Mutations in an antibody Fv modelled against the ribosomal silencing factor RsfS

Target, bacterial RsfS: MKTPDLKTICCEALDDLKAQNILVLDIQDISGFADWFIIATASSSRNAKAISNKLIESLKLQNQHLVGVEGQDDSEWILVDCGDVVVNIMQQETREFYDLESLWGEKTLVSV

Starting Fv: VH: QITLKESGPTLVKPTQTLTLTCSFSGFSVSADGMIVGWIRQPPGKALEWLALIFSDDLTRHTTSLKTRLTISKDTSKNQVVLTMTNMDPVDTATYYCARIVIGRTGISIYVDIWGQGTTVTVSS VL: ELVLTQPPSVSAAPGQKVTISCSGSSSHSGIERFSWYQQLPGTAPKLLIYDDNQRPSGIPDRFSGSKSGTSATLGITGLQTGDEADYYCGTGYAPLSAIVFGGGTELTVL

Here is the predicted structure of the unmutated complex.
């Protein structure tokens, strides 16, 4: 029996609520704050909030520590800090504007 | 102890190109996650960020000066170089190199260590 | 573009408490992280506070930081004459290629 790792828990929660264009960035060797940086697109403010609530619920069910949640009020960009994994749930226009994946470079991109 | 030191000319004529070098002691410009930047302060005025470079050579520049700025690193000398073309008297300032750190969110940045600064005067 | 607004000056007597505000324009609220820098006369800036409320090693606990929405506050208790300086707030997003600084606040200790 294998306990799912934190990255898998986060990706499954995102997929369950139909988050789009999920990207997983491996930042283990270049950051001091986390191992994985995940970016996903939500179709609306309601969808973004629903995804974030599902993720929070999934973390609680797996006894994972939640460091913090930010951005739920406006829901254009919600950040869920899971410690070793940081999840970004963004509406499409906001995601295109900030282009977070370019920050870390293409070498960090993991096959989805 | 980690230190940064700026070097370059203190007097530049209008239209000339300024080249400033930042030398590092106590850390490597090639270290994973390393970010180095340049910030200036005109006399009696606020701080203005100019450019930054990541350990993987990704660069960013302030939009207003993007066409005039080049930032690069020389890993063999453990240095970062800022070049600014077409200098004008309004560019008179103290120029700081800086070590920049990514904060807890993974997207925020702040200046952790400042160099002593070098004052550059642009005058005919 | 995010703009950070600080009062141009504040003053207080030795031993008292002072606060310095930093008001940001609204953007993607709750995601901004604020830093504070002290610039003593004739010197380079020095980091006082990062990630809203964290002190680097060597900064005494009479310096504190807090955030509410897009606004940040620096608190200084037990004021000393050596605290006379300019204080800058800052926030930066690496993807936007910017660290934004406030205009600075001159602290006078009377």
């Amino acid at each position: 029996m294998k306990t799912p790792d934190l990255k898998t828990i986060c990706c499954e929660a995102l997929d369950d609520l139909k988050a789009q264009n999920i990207l997983v960035l491996d930042i283990q060797d270049i950051s001091g704050f986390a191992d994985w940086f995940i970016i996903a697109t939500a179709s609306s403010s309601r969808n973004a909030k629903a995804i974030s609530n599902k993720l929070i619920e999934s973390l609680k069910l797996q006894n994972q520590h939640l460091v913090g949640v930010e951005g739920q009020d406006d829901s254009e960009w919600i950040l869920v800090d899971c410690g070793d994994v940081v999840v970004n749930i963004m509406q499409q226009e906001t995601r295109e504007f900030y282009d977070l994946e370019s920050l870390w470079g293409e070498k960090t991109l993991v096959s989805v | 102890q980690i230190t940064l030191k700026e070097s370059g000319p203190t007097l530049v004529k209008p239209t000339q190109t300024l080249t400033l070098t930042c030398s590092f002691s106590g850390f490597s410009v090639s270290a994973d996650g390393m970010i180095v930047g340049w910030i200036r302060q005109p006399p009696g005025k606020a701080l203005e960020w100019l450019a930054l470079i990541f350990s993987d050579d990704l660069t960013r520049h302030t939009t207003s000066l993007k066409t005039r700025l080049t930032i690069s690193k020389d890993t063999s000398k453990n240095q970062v170089v800022l070049t600014m073309t077409n200098m004008d008297p309004v560019d008179t300032a103290t120029y700081y190199c800086a070590r920049i750190v990514i904060g807890r969110t993974g997207i925020s940045i702040y200046v952790d260590i400042w160099g002593q600064g070098t004052t550059v005067t642009v005058s005919s | 573009e995010l703009v950070l607004t600080q009062p141009p000056s504040v003053s207080a007597a030795p031993g008292q408490k002072v606060t310095i505000s930093c008001s940001g324009s609204s953007s993607h609220s709750g995601i901004e992280r604020f830093s504070w820098y002290q610039q003593l006369p004739g010197t380079a800036p020095k980091l006082l506070i990062y990630d809203d409320n964290q002190r680097p090693s060597g900064i005494p606990d009479r310096f504190s930081g807090s955030k509410s929405g897009t606004s940040a506050t620096l608190g200084i208790t037990g004021l000393q004459t050596g605290d006379e300086a300019d204080y800058y707030c800052g926030t930066g997003y690496a993807p936007l290629s910017a660290i934004v600084f406030g205009g600075g606040t001159e602290l006078t200790v009377l």

Heavy- and light-chain residues carry the prefixes H: and L:, and target residues carry none. Numbering is sequential along each chain and follows no antibody scheme.

The site combined a hydrophobic helical patch (F97, Y98, L100, L103) with the adjoining W104, strand residues W77 and L79, and the Q28–F33 loop. In the starting model, H:R104 and L:R33 formed salt bridges with the acidic strand residues D81 and E70, respectively. All structures and outcomes below came from computational predictions of the interface, not from measurement.

Step 1. H:D56N in CDR-H2 and H:I102L in CDR-H3 were applied to the starting Fv. H:D56 had made no consistent contact, and H:I102 had rested against W104. With both in place, the binder was predicted to outbind the start, and it became the working design. The pose shifted: H:N56 met I30, H:L102 met F33, H:L58 reached W104, and H:R60 hydrogen-bonded to the backbone of S102 and L103. Removing a charge beside the nonpolar I30 may have helped, although neither mutation was tested alone.

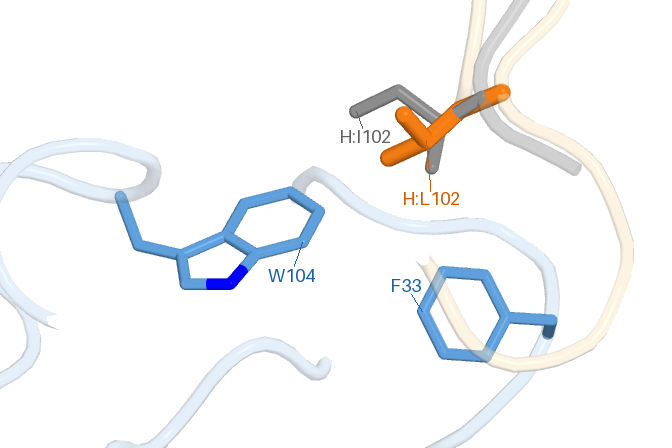
H:I102L near F33 and W104, with the old side chain in gray, the new one in orange and target residues in blue. Dashes in these pictures mark polar contacts in a single prediction; the text counts only contacts that most of the models share.

Step 2. H:L58Y was paired with L:H28I in CDR-L1. H:L58 had lain against W104, while L:H28 had only grazed Y98. The variant was predicted to bind less tightly than the working design and was dropped. It yielded no reliable pose, so contacts could not explain the loss.

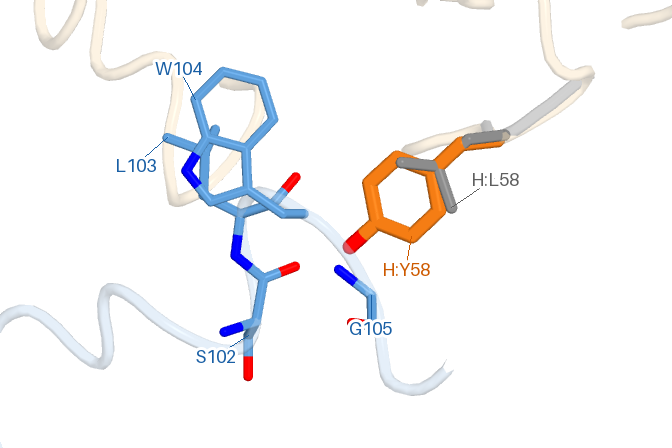
H:L58Y laid onto the earlier design's pose, beside S102, L103, W104 and G105.

Step 3. H:L102T, H:R104K and L:R33H were made together. H:L102 had contacted F33, H:R104 had bridged to D81 and bonded to the backbone of F33 and G83, and L:R33 had paired with E70. The complex was computed to bind far less tightly, and the mutations were discarded. No pose was dependable, but lysine offers fewer hydrogen-bonding directions than arginine, and histidine is shorter and mostly neutral, so both charge pairs may have suffered.

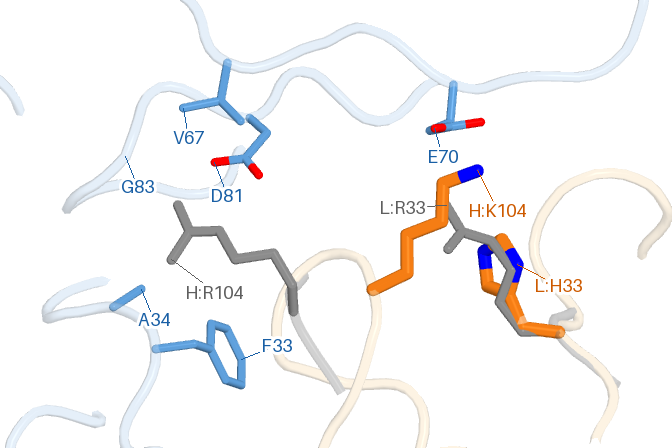
H:R104K and L:R33H laid onto the earlier design's pose, near F33, E70, D81 and G83.

Step 4. H:G106E replaced a CDR-H3 glycine that had brushed F33. The computed verdict was detrimental, and glycine stayed. The glutamate contacted I27 and F37 and hydrogen-bonded to S31, but the pose moved, parting H:N56 from I30 and H:R60 from L103. A long, charged side chain probably fitted poorly in these largely nonpolar surroundings.

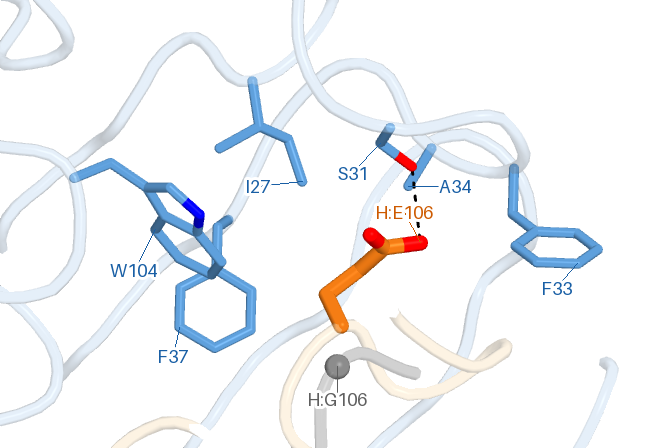
H:G106E among I27, S31, F33 and F37.

Step 5. H:L58Y was tried alone, again replacing the leucine that lay against W104. The predicted result was a loss of binding, so leucine was retained. The tyrosine bonded to the backbone of S102 and L103, while H:R60 lost its hold on the same residues. The larger ring apparently took over a neighbor's contacts at the cost of the leucine's own packing.

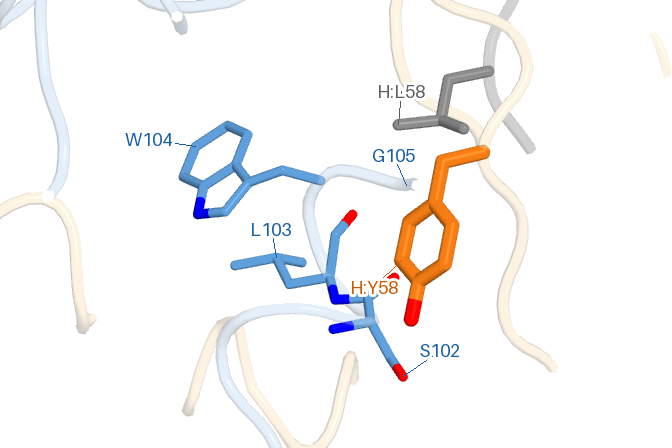
H:L58Y beside S102, L103, W104 and G105.

Step 6. H:F54L, H:R60I and L:S27I were combined. H:F54 had skimmed I30, L103 and W104, H:R60 had bonded to the S102–L103 backbone, and L:S27 had contacted F97 and Y98. This form was predicted to grip about as tightly as the working design and was not adopted. H:I60 still lay against L103, whereas H:L54 and L:I27 made only glancing contact. The arginine's hydrogen bonds seemed dispensable here, unless the other mutations compensated.

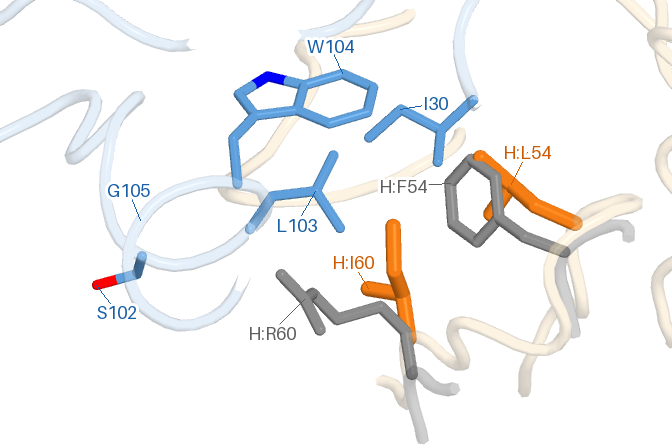
H:R60I and H:F54L near I30, S102, L103 and W104.

Step 7. This step introduced H:D32K in CDR-H1, H:G106P and L:I31Y. H:D32 had lacked a stable partner, H:G106 had brushed F33, and L:I31 had contacted E70, W77 and L79. With these in place, the modelled binder appeared to outbind the working design and replaced it. In a shifted pose, H:K32 bonded to the Q28 backbone and H:P106 lightly touched W77. L:Y31 packed against E76 and W77 and bonded to D74 and the W77 backbone. Tyrosine plausibly suited this mixed aromatic and polar patch, and lysine the acidic target, but their shares were not separated.

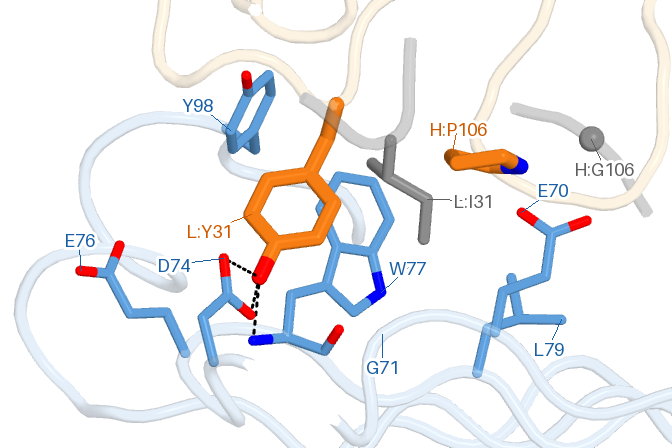
L:I31Y and H:G106P near E70, D74, E76, W77 and L79.

Step 8. H:G33W accompanied L:Y31D. The glycine had skirted the D29–G32 stretch, and the tyrosine had engaged D74, E76 and W77. The complex was predicted to bind far less tightly, and neither mutation was kept. With no trustworthy pose, the cause remained conjectural: tryptophan may have crowded the loop, and aspartate may have been repelled by D74 and E76.

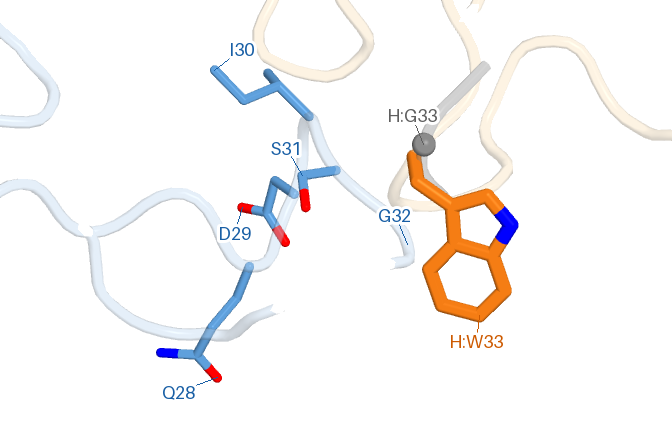
H:G33W beside target residues Q28 to G32.

Step 9. H:F54L was tested alone, at a position that now rested on W104. The complex was computed to bind about as tightly as before, and phenylalanine remained. Leucine also reached W104, and nearby H:S55 and H:N56 gained bonds to the target backbone. An aromatic ring therefore seemed unnecessary for this contact.

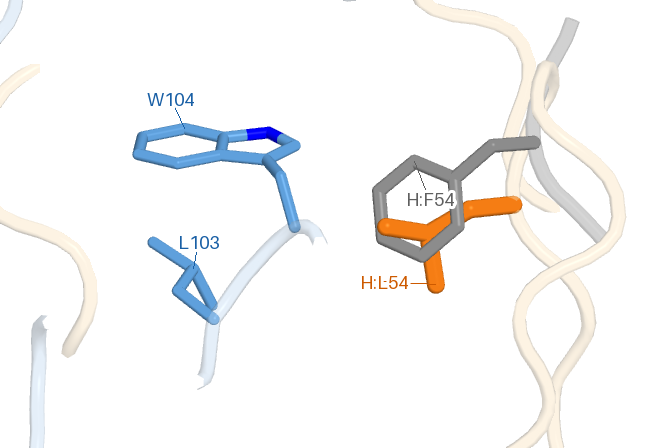
H:F54L beside L103 and W104.

Step 10. H:R60M and H:P106L replaced an arginine bonded to the S102 backbone and a proline in slight contact with W77. The pair was computed to be detrimental and was set aside. H:M60 contacted L103 and W104, and H:L106 reached F33, F37 and W104, but H:K32 lost its bond to Q28, H:N56 left I30 and H:L102 left L103. Accommodating the bulkier leucine may have disturbed these neighbors.

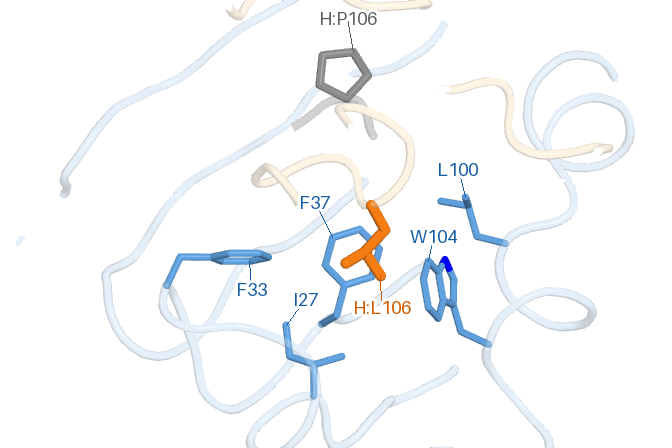
H:P106L near F33, F37, L100 and W104, with the old binder laid onto the new pose.

Step 11. H:G103T and H:I107T both lay in CDR-H3, where H:G103 had grazed F33 and H:I107 had leaned on W77. The predicted result was an improvement in binding, and both joined the working design. H:T103 still only grazed F33, while H:T107 kept W77 and added Y98. The smaller, partly polar threonine may have fitted better beside these rings, or replacing glycine may have steadied the loop.

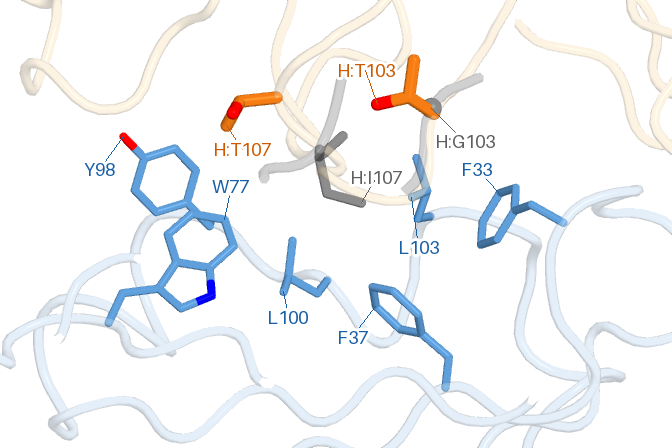
H:I107T and H:G103T near F33, W77 and Y98.

Step 12. H:K32S, H:R60L and L:Y31S each replaced a hydrogen-bonding residue, whose partners had been the Q28 backbone, the S102–L103 backbone and D74, respectively. This form was expected to grip the target less tightly and was not retained. Those bonds disappeared, leaving H:S32 loosely beside the loop, H:L60 on L103 and L:S31 on W77. The shorter side chains probably gave up more than new contacts by L:Y93 restored.

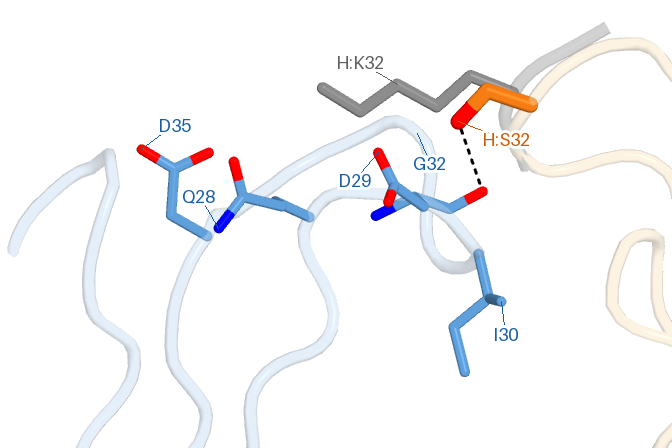
H:K32S near Q28, D29 and G32.

Step 13. H:T107V and the CDR-L3 mutation L:Y93F each removed a hydroxyl group. H:T107 had contacted W77 and Y98, and L:Y93 had contacted F97 and Y98. With both in place, the binder was predicted to underperform the working design, which stood. H:V107 contacted L100 instead, L:F93 scarcely reached Y98, and L:Y31 lost its packing there. One or both hydroxyls may have helped position the loops around Y98.

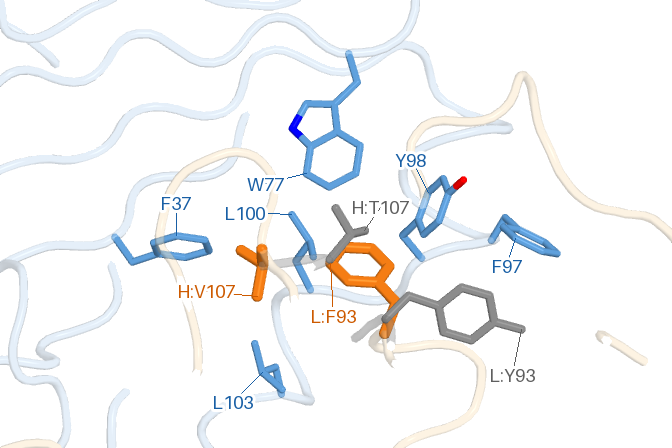
H:T107V and L:Y93F near W77, F97, Y98 and L100.

Step 14. L:S29R replaced a CDR-L1 serine that had touched and hydrogen-bonded to Y98. The variant was predicted to bind more tightly and became the working design. Arginine extended across E93, F97 and Y98, and L:E32 also gained contact with Y98. Its reach along the helical patch likely outweighed the lost bond, and its charge may have suited E93, although no salt bridge was seen.

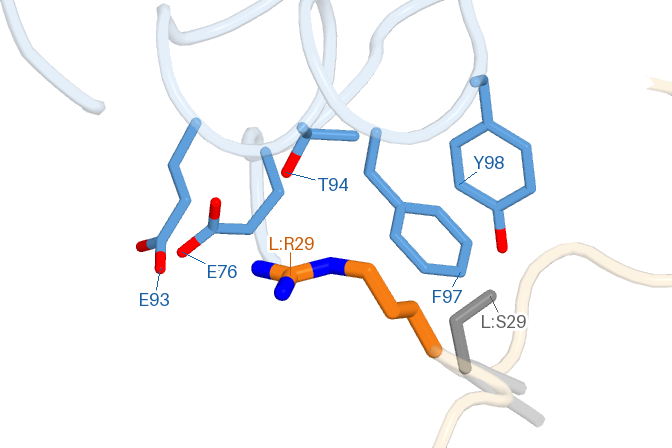
L:S29R near E93, F97 and Y98.

Step 15. H:K32S was combined with H:P106L. The lysine had bonded to the Q28 backbone, and the proline now nestled against F37, W77 and L100. The complex was computed to bind far less tightly, and the pair was rejected. H:S32 bonded to the D29 backbone and H:L106 contacted F33, F37, L103 and W104, while H:T105 lost its bond to E70 and H:T107 left Y98. As in step 10, leucine may have unsettled CDR-H3, though losing the lysine could also have contributed.

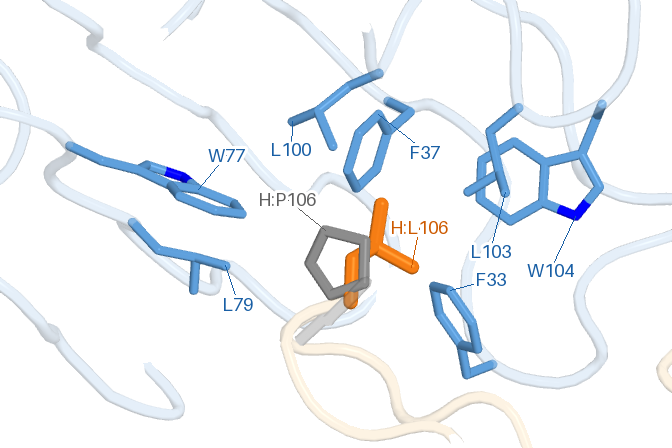
H:P106L among F33, F37, W77, L100, L103 and W104.

Step 16. L:S27Q lengthened a side chain that had only just reached F97. This form was predicted to grip about as tightly, and serine was kept. Glutamine made the same marginal contact, suggesting that the position contributed little in this pose.

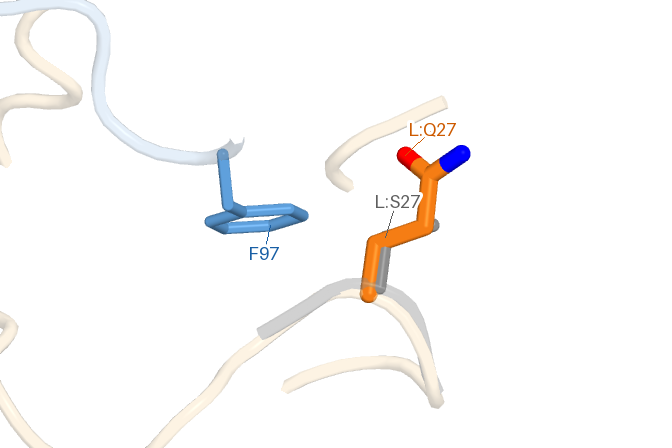
L:S27Q beside F97.

The best design was that of step 14, which was predicted to bind far better than the start, with a confidently modelled interface. It carried H:D32K, H:D56N, H:I102L, H:G103T, H:G106P, H:I107T, L:S29R and L:I31Y.

Final Fv: VH: QITLKESGPTLVKPTQTLTLTCSFSGFSVSAKGMIVGWIRQPPGKALEWLALIFSNDLTRHTTSLKTRLTISKDTSKNQVVLTMTNMDPVDTATYYCARIVLTRTPTSIYVDIWGQGTTVTVSS VL: ELVLTQPPSVSAAPGQKVTISCSGSSSHRGYERFSWYQQLPGTAPKLLIYDDNQRPSGIPDRFSGSKSGTSATLGITGLQTGDEADYYCGTGYAPLSAIVFGGGTELTVL

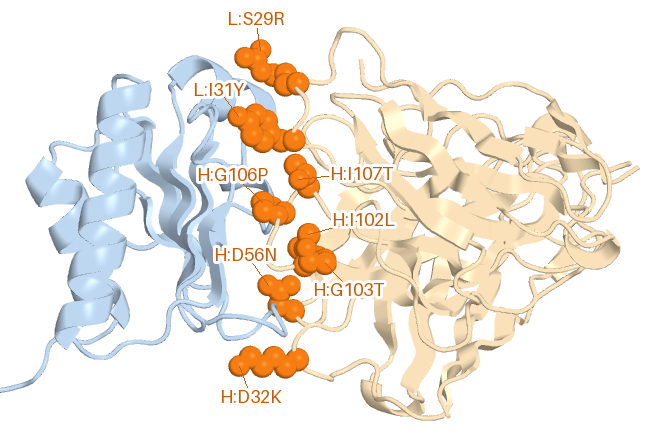
The final complex, with RsfS in pale blue, the Fv in pale orange and side chains that differ from the start as orange spheres.

Overall, the predictions favored compact side chains against the hydrophobic center of the site and longer polar ones around it. Centrally, H:P106 and H:T107 covered F37, W77, Y98 and L100, while leucines at H:58 and H:102 and either phenylalanine or leucine at H:54 met W104. Around them, H:R104 and L:R33 paired with D81 and E70, H:K32 and H:N56 held the Q28–I30 stretch, and L:Y31 and L:Y93 combined ring packing with hydrogen bonds. Arginine at L:29, spanning E93, F97 and Y98, was the only gain traced to a single mutation.

The predictions disfavored glutamate at H:106 and tyrosine at H:58 individually. They also disfavored combinations that put leucine at H:106, replaced the salt-bridging arginines, shortened H:K32 or L:Y31, added bulk at H:33, or removed the hydroxyls at H:107 and L:93. Extra contacts at a mutated position often failed to help when its neighbors lost theirs.